User: Which surface does this nanobody cover on its target, an archaeal carrier domain-containing protein?

Target: MTDFEDKLLEILSKVLLLEKNAISDDLRRKDFEAWDSMAHLIIVSEIENEFEIFFEDEEVIDLWTVGDIKKVLSTKLSP

Starting nanobody: QVQLVESGGGLVQAGGSLRLSCAASGRDYIIAIAGWFRQAPGKERDIVAAIRMGSSFRYYADSVKGRFTISRDNAKNTVYLQMNSLKPEDTAVYYCNAYYLNPGTGTSHVSWGQGTQVTVSS

Modelled complex:
Amino acid sequence: MTDFEDKLLEILSKVLLLEKNAISDDLRRKDFEAWDSMAHLIIVSEIENEFEIFFEDEEVIDLWTVGDIKKVLSTKLSP
Amino acid sequence: QVQLVESGGGLVQAGGSLRLSCAASGRDYIIAIAGWFRQAPGKERDIVAAIRMGSSFRYYADSVKGRFTISRDNAKNTVYLQMNSLKPEDTAVYYCNAYYLNPGTGTSHVSWGQGTQVTVSS
């Protein structure tokens, strides 16, 4: 597990009230009740603050699973 | 710590309009996300609308799309919910909510208002 993935799981665990080991890449907003629209925006903001990055509005709309977040975040952290 | 105070609720006839205000006060904070939730008697608290600060992104629940508009006035530290074409099923206590950052401590927080009653009569 990479360092950024561990920090991401910490954010998701805090916001979604799940243990880190219960969070899989397939976890999907709208299917998981606690991951409502406010939680989604909080997750995005927590990531932006933690990693000092920004998501475009289109990215916010298109992030559906934990796997999606990992992919986009990995891209933003690469030079 | 951020304090949120809602106002603008009341009794209104179906088809009418109300504008809710949520004034934020406190020191050493940056609001990143604000939203409106509502809770009808015997129901869970449901999200109505949310605004992502610094962007044009707005979220609306399907039941209010086209009727409600969330907006903000940065100079007044206030978030609004304009509610048009009100229906009896919109009757609820409306709460504002904010996710904010304390830049002095580097921590994040969630704050809720006390709520304002909206009653829509048929």
């Amino acid at each position: 597990m990479t360092d950024f993935e561990d920090k991401l799981l910490e954010i998701l665990s805090k916001v979604l009230l799940l243990e880190k080991n219960a969070i899989s890449d397939d976890l999907r907003r709208k299917d998981f009740e606690a991951w409502d629209s406010m939680a989604h925006l909080i997750i995005v903001s927590e990531i932006e603050n933690e990693f000092e990055i920004f998501f475009e509005d289109e990215e916010v709309i298109d992030l559906w699973t934990v796997g999606d977040i990992k992919k986009v975040l990995s891209t933003k952290l690469s030079p | 710590q951020v304090q949120l105070v809602e106002s603008g609720g009341g009794l209104v006839q179906a088809g009418g309009s109300l504008r809710l205000s949520c004034a934020a006060s406190g020191r050493d904070y940056i609001i990143a996300i604000a939203g409106w939730f509502r809770q009808a008697p015997g129901k869970e608290r449901d999200i109505v609308a949310a605004i992502r600060m610094g962007s044009s992104f707005r979220y609306y629940a399907d039941s209010v799309k086209g009727r409600f508009t969330i907006s903000r006035d940065n100079a007044k530290n206030t978030v609004y919910l304009q509610m048009n074409s009100l229906k009896p099923e919109d009757t609820a206590v409306y709460y504002c909510n904010a996710y904010y950052l304390n830049p002095g401590t580097g921590t994040s927080h969630v704050s809720w208002g006390q709520g304002t009653q909206v009653t829509v009569s048929s």

Reply: A mostly helical patch, where the target's hydrophobic M38, L41, I42, V60 and I61 lie beside its acidic E46, E48 and D57. Numbering runs sequentially along each chain, without an antibody scheme. All structures and effects come from comparing computed models, not from measurements. Each candidate is judged against the parent sequence, the best design so far.

User: S55→K in CDR2: good idea or bad idea for binding?

Reply: Bad idea; predicted binding drops. Serine hydrogen-bonds to target D57, whereas lysine forms a salt bridge with target E48 and touches F54. The binder's neighbouring R52 and S56 lose contacts, which may outweigh the new charge pair.

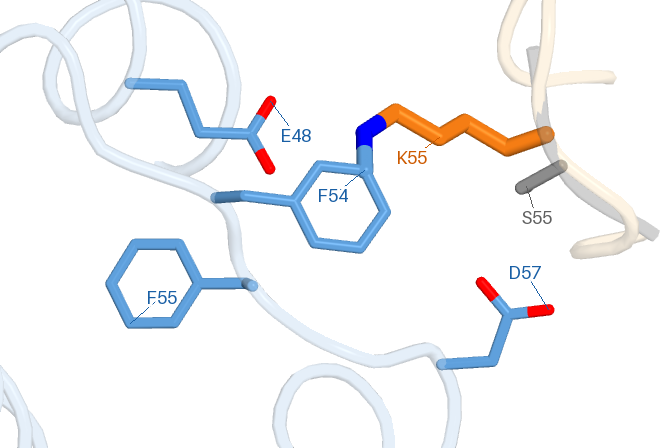
S55→K, with the old side chain gray, the new one orange, and target E48, F54, F55 and D57 blue. Only one of the repeated predictions is pictured each time, with dashes for its possible hydrogen bonds; the text follows the consensus of the predictions, so the two can differ.

User: Does Y99→K in CDR3 represent an improvement?

Reply: No, a large predicted regression. Tyrosine lies against target I42, S45 and E46 and hydrogen-bonds to E46. With lysine, the nanobody cannot be placed reliably, so blaming the missing ring is only an inference.

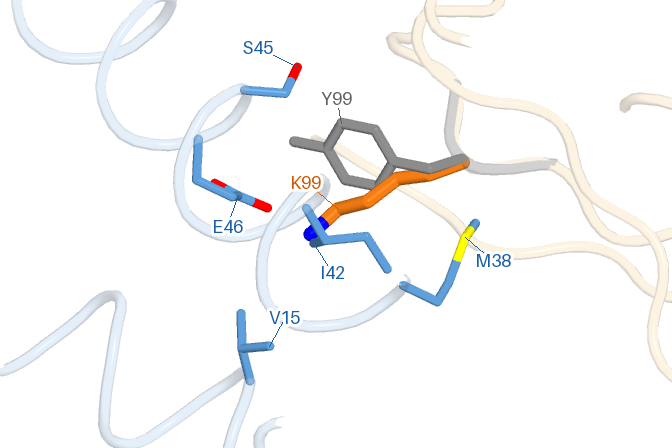
Y99→K, overlaid on the parent's pose, near target I42, S45 and E46.

User: Is S55→N expected to increase affinity?

Reply: No; a large decrease is expected. Serine's hydrogen bond to target D57 looks like something asparagine could supply, yet no dependable binding arrangement emerges. The contacts leave this unexplained.

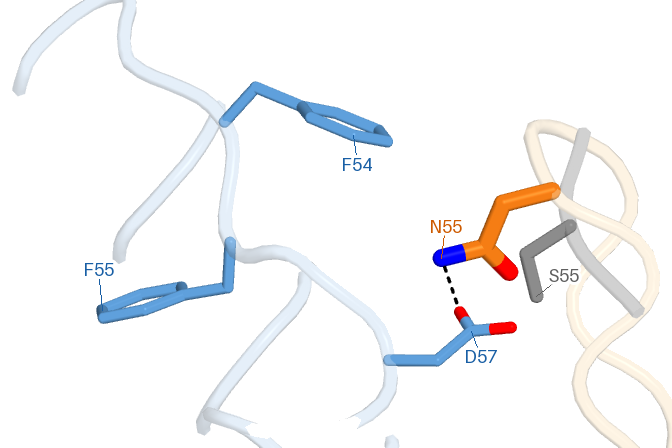
S55→N beside target F54, F55 and D57.

User: And S55→F, good idea or bad?

Reply: Neither, really. Predicted binding holds steady. Phenylalanine trades the hydrogen bond for packing against target F54 and D57, perhaps offsetting contacts lost by binder R52 and S56. The starting design remains the parent sequence.

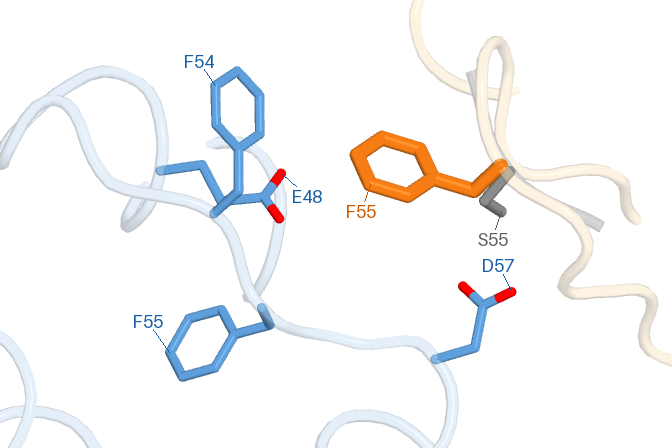
S55→F with target E48, F54, F55 and D57.

User: Does L101→R in CDR3 improve binding?

Reply: Yes, a predicted improvement. Leucine only rests against target N49; arginine keeps that contact and adds a hydrogen bond to target S45. A long, positive side chain plausibly suits this polar area near target E46. The change enters the parent sequence.

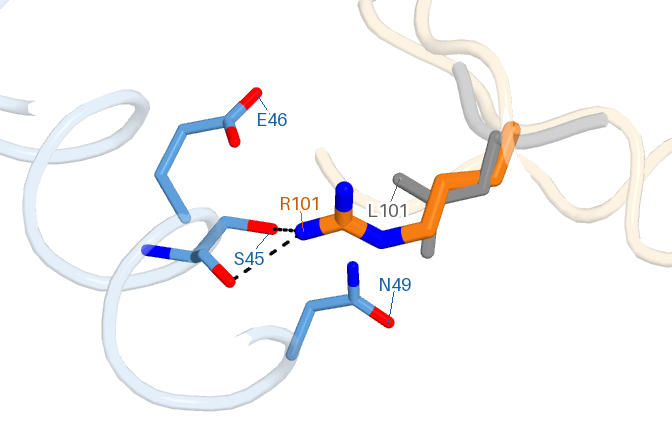
L101→R beside target S45, E46 and N49.

User: Should R52→Y in CDR2 raise affinity?

Reply: No; a steep fall is expected. Arginine forms salt bridges with target E48 and D57, hydrogen-bonds to the F55 backbone and touches F54 and V60. The tyrosine candidate yields no trustworthy complex, possibly because a neutral ring cannot pair with those acids.

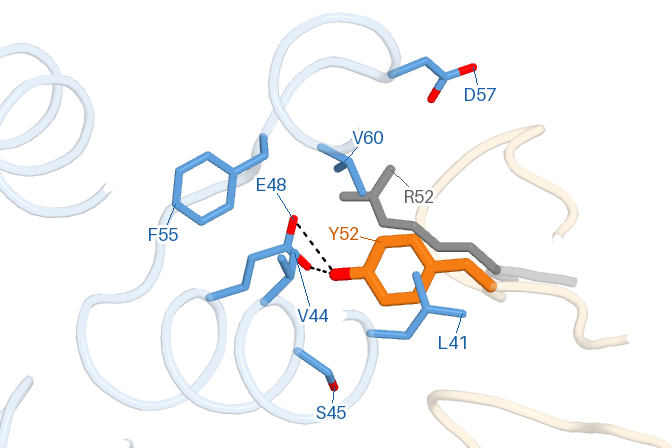
R52→Y among target E48, F55, D57 and V60.

User: R101→Y: good or bad for binding?

Reply: Bad; modelled binding weakens. Tyrosine still meets target N49 but lacks arginine's hydrogen bond to S45. Leucine lacks it too, which suggests that the bond, the charge or both give arginine its advantage.

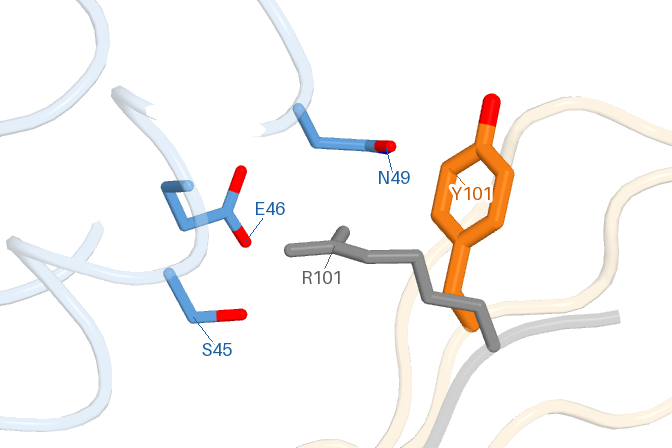
R101→Y near target S45, E46 and N49.

User: Is the S56→D candidate an improvement?

Reply: No; predicted binding is about the same. In the parent sequence, this CDR2 serine bonds to target D57 through its backbone, while aspartate hardly reaches that residue. The contacts don't explain why losing the bond and adding a like charge is tolerated. Serine stays.

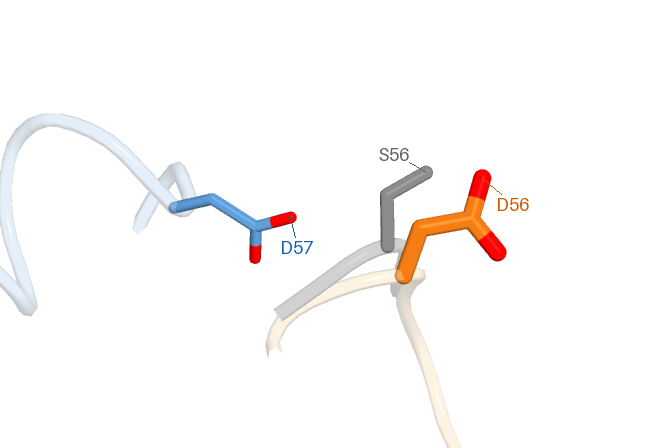
S56→D next to target D57.

User: Is Y99→F expected to strengthen binding?

Reply: Yes, an increase is expected. Removing the hydroxyl gives up the hydrogen bond to target E46 and the contact with S45, but the ring still lies against I42 and E46. Together with the lysine result, this suggests that ring packing matters most here. F99 joins the parent sequence.

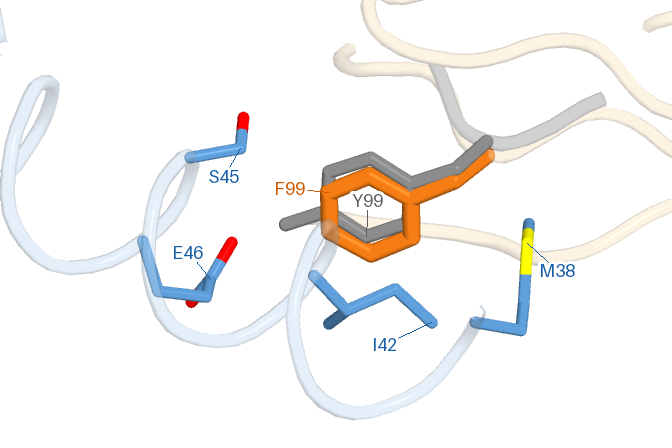
Y99→F with target M38, I42, S45 and E46.

User: What about F57→L in CDR2, good idea or bad?

Reply: Good idea; predicted affinity rises. Leucine keeps the backbone hydrogen bond to target D57 and the packing against V60 and I61. It leaves target L41, which binder R52 and Y59 now touch; Y59 also reaches target H40, while R52 loses target F54 and V60. The smaller hydrophobe may let its neighbours settle better. L57 is carried forward.

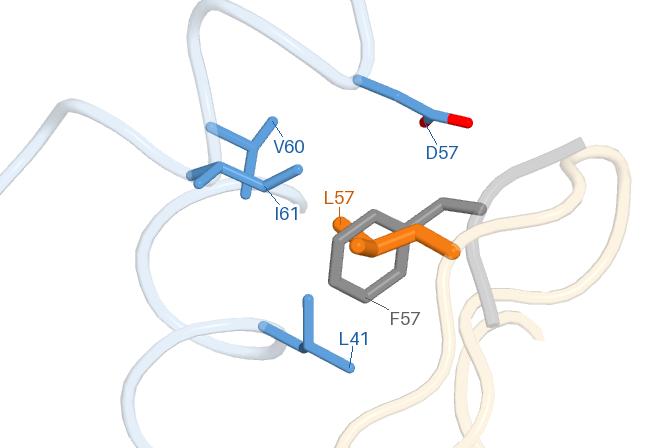
F57→L among target L41, D57, V60 and I61.

User: Does L57→S improve on that?

Reply: No, a large computed regression. Serine hydrogen-bonds to target D57 but abandons leucine's packing against V60 and I61. Binder S55 and S56 also each lose a bond to target D57, so hydrophobic contact here probably steadies the loop.

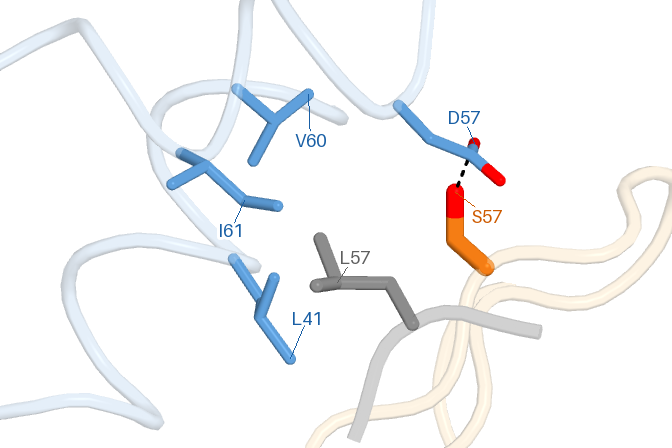
L57→S with target L41, D57, V60 and I61.

User: Is N97→A in CDR3 likely to increase affinity?

Reply: Yes, a gain is predicted. Asparagine only grazes target M38, whereas alanine packs against it, and binder A50 gains contact with target S37. A small nonpolar group probably accommodates the greasy methionine better than a polar amide does. The parent sequence takes A97.

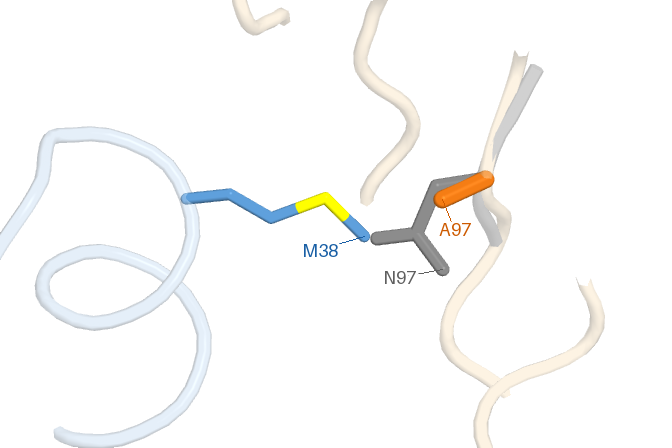
N97→A beside target M38.

User: S108→H in CDR3: good move or bad?

Reply: Bad; predicted binding drops sharply. Like serine, histidine hydrogen-bonds to target E46, and it adds packing there and a bond to S45. Elsewhere, however, binder I47, A50 and L57 lose interactions with target D36, S37 and D57, respectively. The larger side chain may shift the whole nanobody.

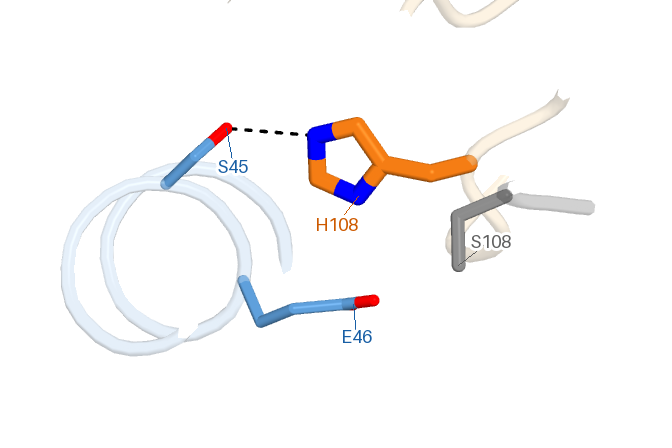
S108→H near target S45 and E46.

User: Does the R52→M candidate bind better?

Reply: No, it is predicted to bind far worse. Methionine preserves arginine's contact with target L41 but loses the salt bridges to E48 and D57 and the bond to the F55 backbone. A long, flexible chain apparently cannot replace that polar network.

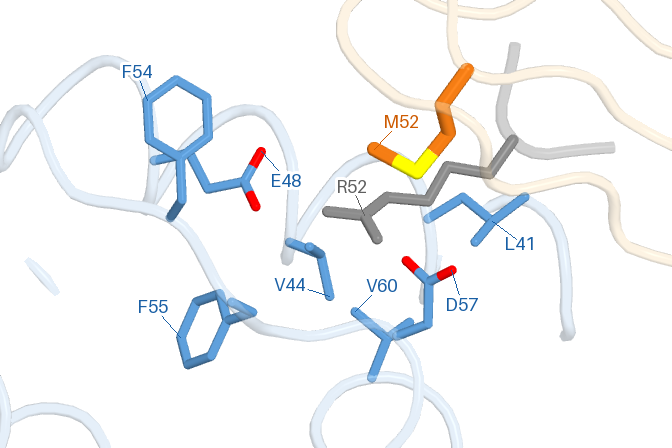
R52→M among target L41, E48, F55 and D57.

User: Would A34→L in CDR1 be expected to raise affinity?

Reply: No; a large decrease is expected. Alanine just brushes target M38, and leucine makes no consistent target contact. Binder A50 loses target S37 and M38, while binder I47 switches from target D36 to M38. The extra bulk may disturb the surrounding packing.

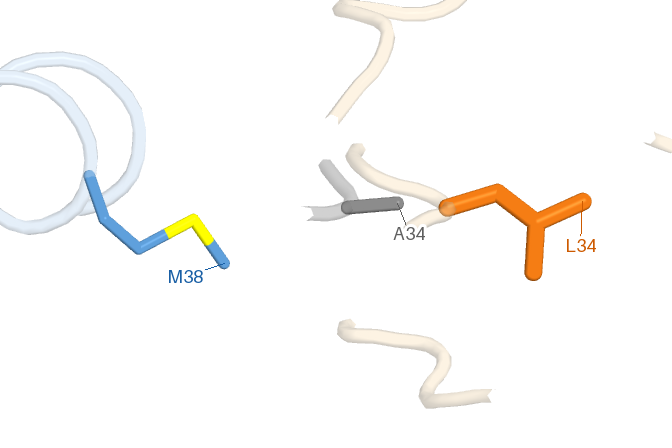
A34→L near target M38.

User: R52→W: good idea or bad?

Reply: Bad idea; computed binding falls a long way. Arginine links target E48, D57 and the F55 backbone, whereas the tryptophan candidate has no convincing placement. Lost charge is a plausible cause, shared with tyrosine and methionine.

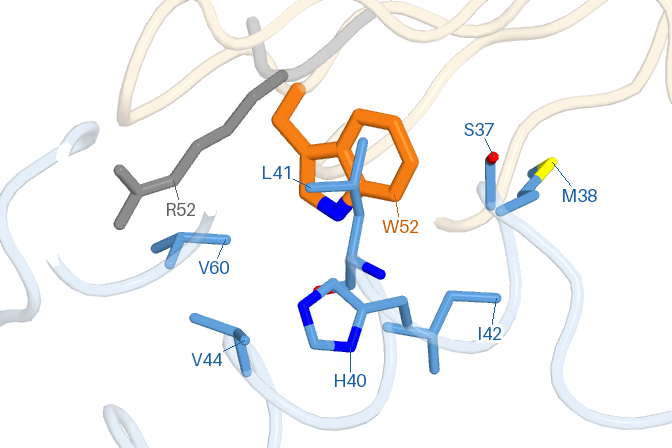
R52→W, overlaid on the parent's pose, near target M38, L41, V44 and V60.

User: Which design comes out best overall?

Reply: The one combining F57→L, N97→A, Y99→F and L101→R. It has a confidently modelled interface and is predicted to bind far better than the start.

Its sequence: QVQLVESGGGLVQAGGSLRLSCAASGRDYIIAIAGWFRQAPGKERDIVAAIRMGSSLRYYADSVKGRFTISRDNAKNTVYLQMNSLKPEDTAVYYCAAFYRNPGTGTSHVSWGQGTQVTVSS

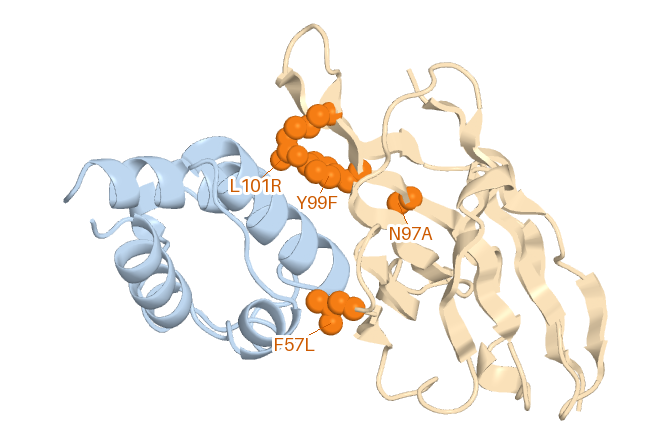
The final complex, with the target pale blue, the binder pale orange and the changed side chains as orange spheres.

User: So what does this target want from a binder?

Reply: The predictions favor polar partners for its acids and well-fitted hydrophobes between them. Arginine at binder position 52 bridges target E48 and D57. Arginine at 101 bonds to target S45 and, in the final design, pairs with E46. Serines at 55, 56 and 108 supply hydrogen bonds to target D57 or E46, although 55 tolerates phenylalanine and 56 aspartate.

For packing, they favor leucine at 57 against target V60 and I61, phenylalanine at 99 against target I42, and alanine at 97 against target M38, which binder I33, F37 and A50 also surround.

They disfavor uncharged replacements at 52 or 101, serine at 57, lysine at 99, lysine or asparagine at 55, and added bulk at 34 or 108. A new local contact can come with losses elsewhere, so judge each change across the whole interface.